Antibody replacements against 4-coumarate--CoA ligase

The target was 4-coumarate--CoA ligase from Mesangiospermae: MGQTKFLHASCMVQVPPAELEHLLQTHPNIIEAAVVPYPNEEAGQVPVAFVVRLLDSTVSESQLMEFVAQQVAPYKRIHHVLFVNSIQKNAAGKILRKDLVRLATLKINSKL

The starting Fv, numbered sequentially along each chain: VH: EVQLVESGGGLVQPGGSLRLSCAASGFTLSDHWMSWVRQAPGKGLEWVSVIDQDGDTNYADSVKGRFTISRHNSKNTLYLQMNSLRAEDTAVYYCARLNAKRAVWGQGTTVTVSS VL: DIVMTQSPSFLSASVGDRVTITCRASQGVNEYYFAWYQQKPGKAPKLLIYAASRLQSGVPSRFSGSGSGTEFTLTISSLQPEDFATYYCQQEDYSGPTTFGQGTKLEIK

Predicted complex (target, then binder):
């Protein structure tokens, strides 16, 4: 577990998670999405999505990344998609983004 | 336009057989889980069977061994073969894609099992 | 199989009333695959709510859903004459059968 604070790379570095979450939720095979920042050496942080799919959907990571890429500026493009059965929220219904950042780090790094 | 149209319902005697069809348009059946759901007169909805993209099937206990769900991919048509029919199988039978915001139902076809 | 029990089974209410229908599952269900349907006599069921709380396109905003785990609620904030119908909760599961509640028949006084 390294440094948890990352440098934002530009005045356009902040992509509101809600914009990408809303876009993903327009996809016919997506029920819910949560977008979190993930460390990237070149950009500082890049968007990573956790996605709950329809039960029978086989939509892939690359298909969702392309779906987003066709509709946003390049710096808003999603670098990874992680499929999950549910997205954890607190009692007030708020997405637990810190927990998702931790989970993204574990899942992406598990390939080492 | 996404649409499901059932056919093949009718009057049949106990012990008889009947084959229901469901023609799909506006989407490819084999890309989705497809279900049959029935509703006896004055009663609630009862899930009957499902077929998945790989052709694997599941059935309600009340129909297992008597009913067979299948599909013909090039005809984009779902089937329910009903054998050894009983009075309690009397219902409106719906073809459905039960898939959350992508849910689609046909208008149903009526099966009456009566002496 | 997961048994879905709705409460009440029958309800009579006046136009303008706030109506609440509860669905209780015999074991925990994934709220993302939980739905509410409306059915009028002689018609196919119509999806109202998916993922426990998401309003289907074309459904009036007076309908809302909530819940998780074993207890789910459908609310109609101001009952209209066209809301006379039977309402069903539904769950889907990857490894088990889809199940419906027994239904709640709503009559307008």

Every structure and binding outcome here was computed, and none was measured.

The first step combined heavy N99→H and R102→D, and the design ranked far lower. In CDR-H3, N99 had hydrogen-bonded to target D56 and packed against L54, while R102 lay against target P28 and L54. The variant could not be placed reliably, and the two effects could not be separated.

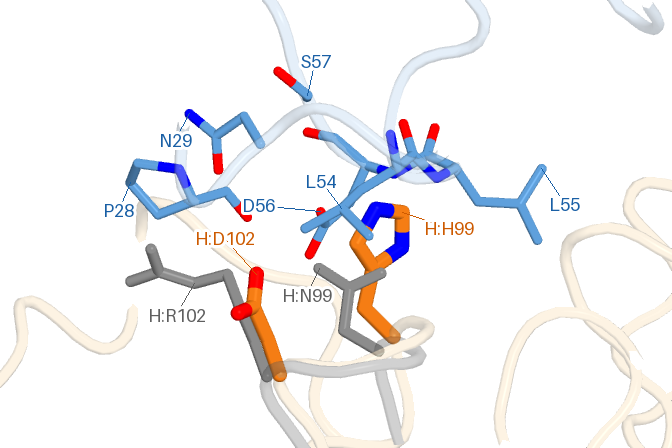
Heavy N99→H and R102→D overlaid on the earlier pose near target P28, L54 and D56, with old side chains gray, new ones orange and target residues blue. Only one of the repeated predictions is pictured each time, with dashes for its possible hydrogen bonds; the text counts only contacts that most of the models share.

Heavy N99→A with K101→R was less likely to bind, by the model. Alanine gave up the hydrogen bond to target D56, although heavy H32 picked one up. K101 had bonded to the backbone of target Q25, H27 and I30; arginine traded Q25 for P28, and light Y32 lost its bond to the target I87 backbone. Arginine's broad tip may have suited this spot less well than lysine's compact one.

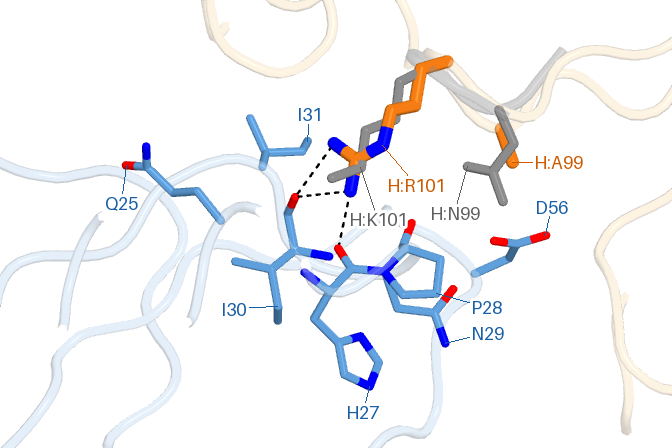
Heavy K101→R and N99→A with target Q25, H27, P28, I30 and D56.

Pairing heavy H32→Y with N99→A left the ranking about level. Either ring at this CDR-H1 position only grazed target D56, and light E92 lost its packing on target L55. The N99 hydrogen bond was gone again, so it appeared dispensable.

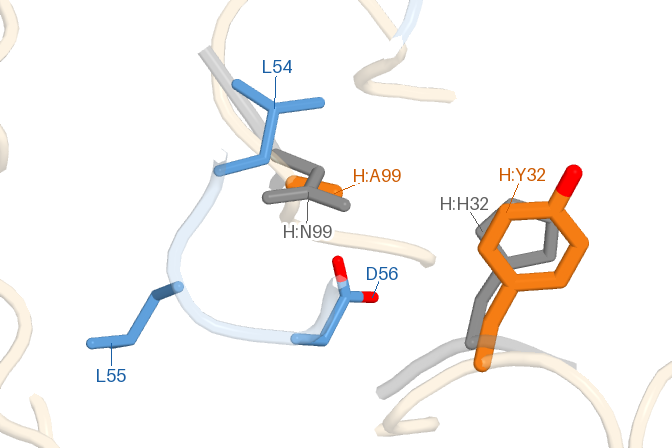
Heavy N99→A and H32→Y beside target L54, L55 and D56.

Heavy A100→V plus light Y94→H also made little difference to the rank. Valine, like alanine, only brushed target I31 and L54. In CDR-L3, histidine gave up the tyrosine's packing on target L55, and heavy K101 lost its bond to target Q25. Neither contact seemed essential.

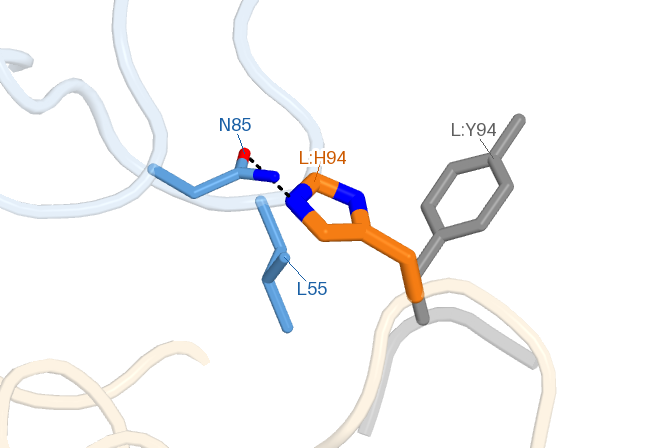
Light Y94→H near target L55 and N85.

With heavy N99→A and light E92→L, the design was about as likely to bind as the baseline, by the model. Leucine packed on target L55 as glutamate had, so a more hydrophobic partner brought no evident benefit in this pair.

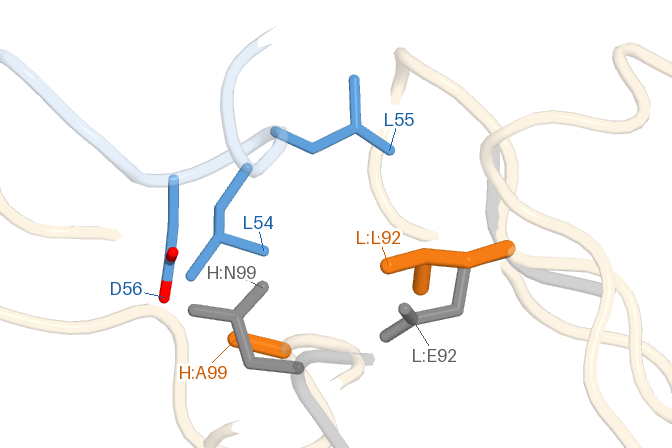
Heavy N99→A and light E92→L with target L54, L55 and D56.

Heavy N99→A together with light Y94→S ranked higher and became the baseline. Both smaller side chains made less contact: A99 scarcely reached target L54 and D56, and S94 scarcely reached L55. The contacts did not explain the gain. Earlier pairs containing A99 had not improved, which hinted at the serine, but neither replacement was tested alone.

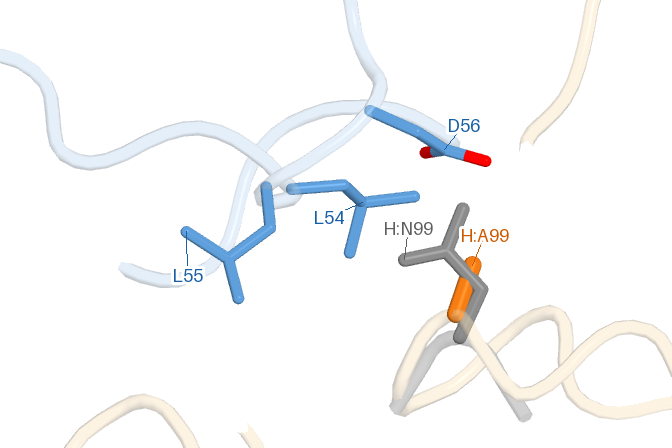
Heavy N99→A beside target L54, L55 and D56.

Heavy K101→A alone made the design far less likely to bind, by the model. Lysine's ammonium group can donate hydrogen bonds to backbone carbonyls, like those around target H27 and I30, and its stem had packed on target P28. Alanine could do neither, and no reliable pose emerged, suggesting that the lysine was an anchor.

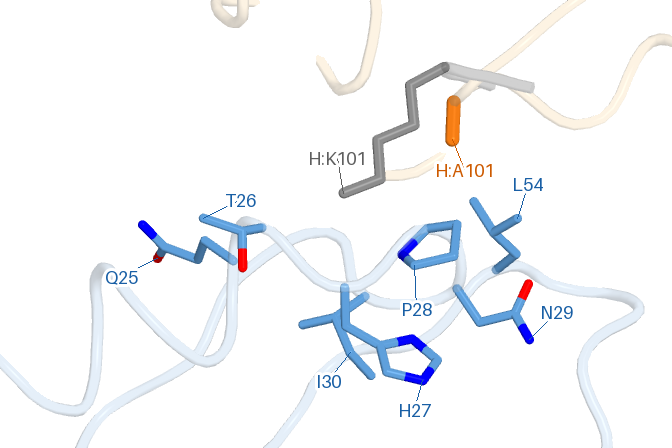
Heavy K101→A overlaid on the earlier pose near target Q25, H27, P28 and I30.

Light Y32→K, in CDR-L1, ranked far lower. Tyrosine had packed on target E32, V52 and S86 and hydrogen-bonded to E32 and the I87 backbone. Lysine formed a salt bridge with E32 but lost the S86 and I87 contacts and sat close to target K89. Charge repulsion and the missing ring probably outweighed the new bridge.

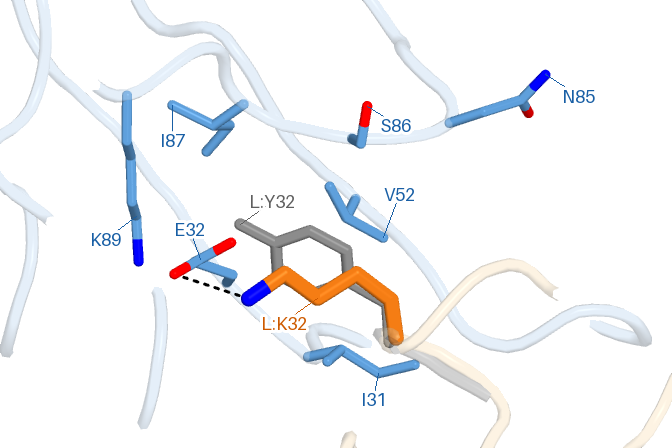
Light Y32→K among target E32, V52, S86, I87 and K89.

The design ranked lower after heavy A99→L. Leucine packed against target L55 and D56, while light Y33 lost its packing on target L54. A bulky nonpolar group may have crowded the loop or shielded the aspartate from water without offering it a hydrogen bond.

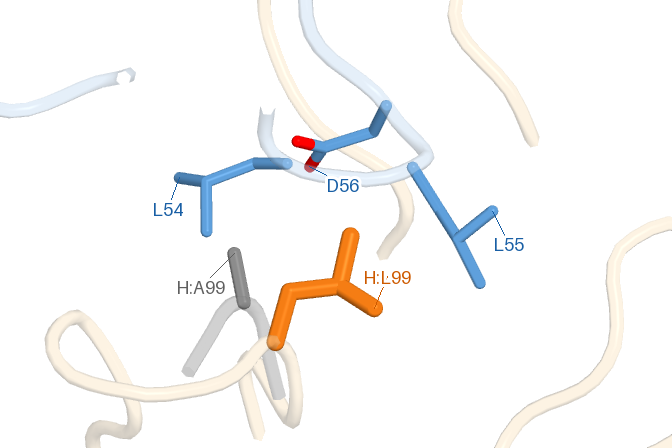
Heavy A99→L against target L54, L55 and D56.

Heavy D31→R with H32→N was far less likely to bind, by the model. Both original CDR-H1 residues had only skimmed target D56, yet the variant had no dependable pose. Such faint contacts could not account for so large a drop.

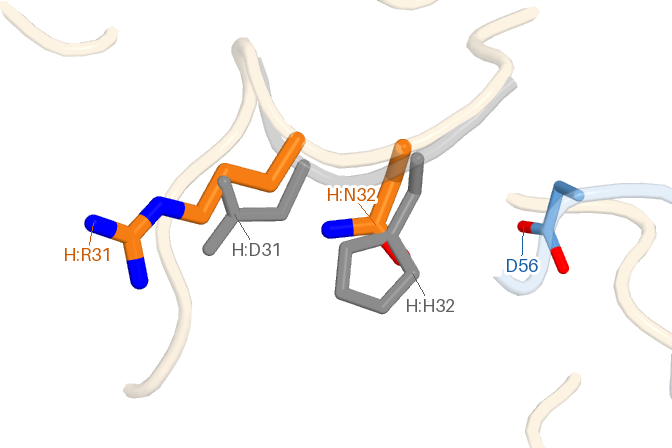
Heavy H32→N and D31→R near target D56.

Heavy R102→D, now on its own, ranked far below the baseline. Arginine had packed on target P28 and L54 and hydrogen-bonded to N29; with aspartate, the complex could not be modelled with confidence. The short, acidic side chain presumably could not cover that surface, and this replacement may have been enough to explain the first step too.

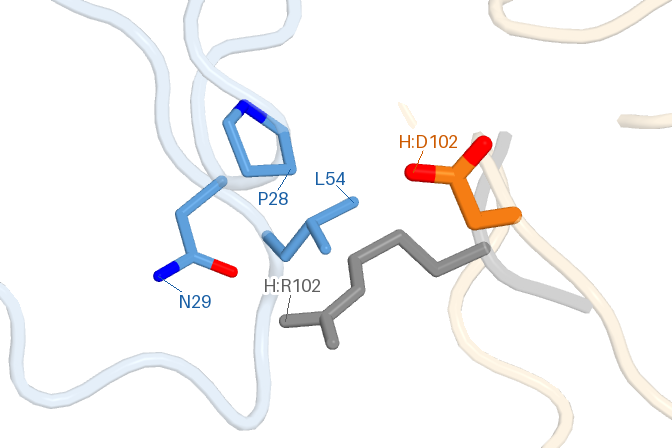
Heavy R102→D near target P28, N29 and L54.

Light E92→Q was more likely to bind, by the model, and was carried forward. Glutamine kept the packing on target L55, while light Y33 lost contact with target L54. A neutral amide may be easier to bury beside a leucine than a carboxylate. However, the earlier pair with L92 had also removed the charge without a gain, so the reason remained uncertain.

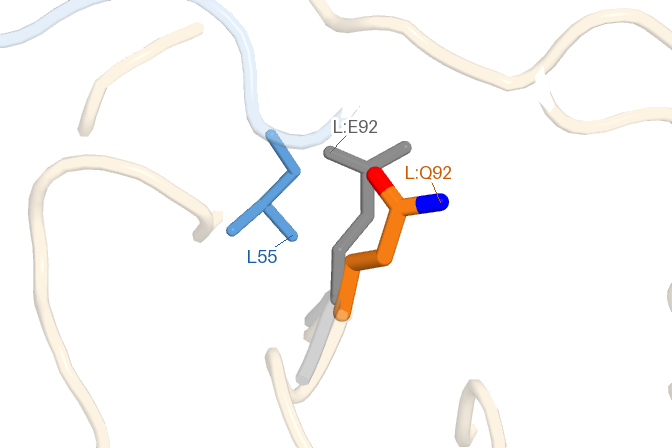
Light E92→Q beside target L55.

Light Y33→R left the rank essentially unchanged, and the tyrosine stayed. Arginine preserved this CDR-L1 position's hydrogen bond to the target R53 backbone and its packing on L55, losing the packing on I31. A long hydrogen-bond donor could apparently stand in for the ring here.

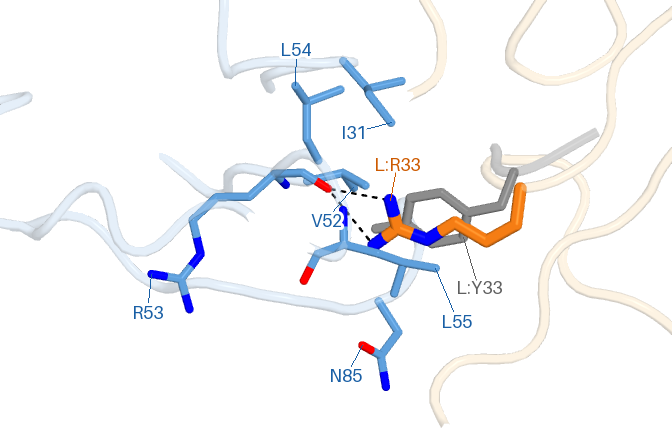
Light Y33→R with target I31, R53 and L55.

Repeated on the newer baseline, light Y32→K again ranked far lower. This time lysine retained packing on target V52 and S86 while forming the E32 salt bridge, and light R54 gained packing on target E32. The nearby target K89 and the absent ring were common to both attempts, making them the likelier causes.

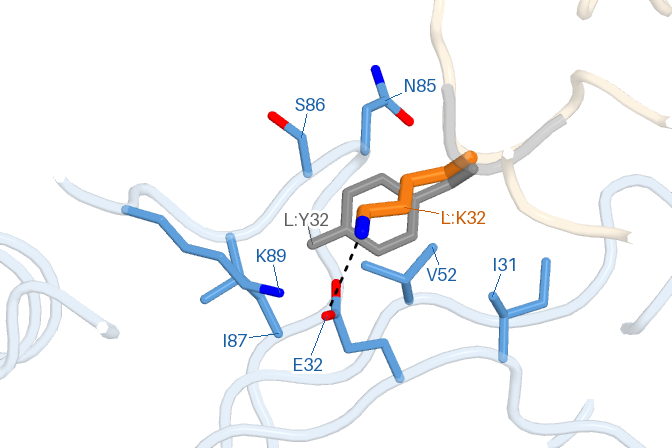
Light Y32→K near target E32, V52, S86 and K89.

Heavy D52→L with A100→S ranked higher and was kept. Position 52, in CDR-H2, had no consistent target contact before or after, and serine, like alanine, only brushed target I31 and L54. Elsewhere, heavy H32 gained a hydrogen bond to target D56, and heavy Q53 gained packing on it. The benefit may have been indirect, and could not be assigned to either replacement.

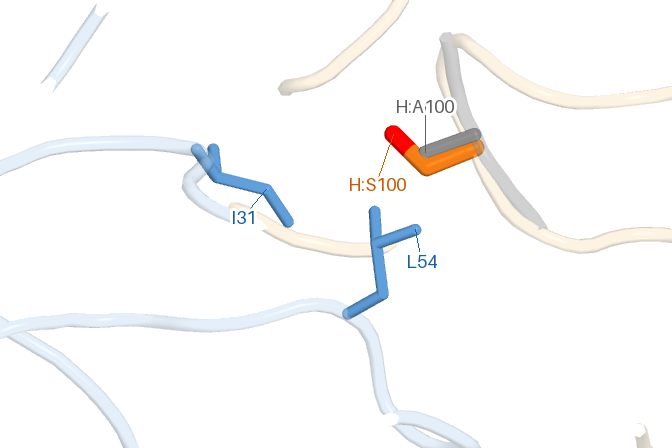
Heavy A100→S near target I31 and L54.

That design was the best overall, ranking far above the start with a confidently predicted interface. It carried heavy D52→L, N99→A and A100→S, and light E92→Q and Y94→S.

Its sequence was: VH: EVQLVESGGGLVQPGGSLRLSCAASGFTLSDHWMSWVRQAPGKGLEWVSVILQDGDTNYADSVKGRFTISRHNSKNTLYLQMNSLRAEDTAVYYCARLASKRAVWGQGTTVTVSS VL: DIVMTQSPSFLSASVGDRVTITCRASQGVNEYYFAWYQQKPGKAPKLLIYAASRLQSGVPSRFSGSGSGTEFTLTISSLQPEDFATYYCQQQDSSGPTTFGQGTKLEIK

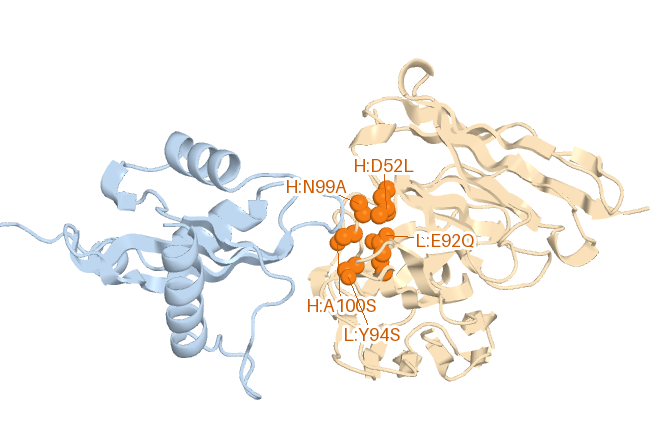
The final complex, with the target pale blue, the binder pale orange and side chains that differ from the start as orange spheres.

For this target, the predictions favored lysine at heavy 101 to bond with the target H27 and I30 backbone, arginine at heavy 102 across target P28, N29 and L54, and tyrosine at light 32 against target E32, V52 and S86. Heavy H32, W33 and Q53 supplied hydrogen bonds to target D56, light R54 paired with target E32, and light N30 bonded to the target N85 backbone, though none of these was tested singly. Light 33 accepted tyrosine or arginine against target R53 and L55.

Around those contacts, the predictions favored glutamine at light 92 and, in pairs, small residues at heavy 99 and light 94, and heavy L52 with S100. They argued against shortening heavy K101, an acid at heavy 102, leucine at heavy 99, the heavy R31 and N32 combination, and lysine at light 32 beside target K89.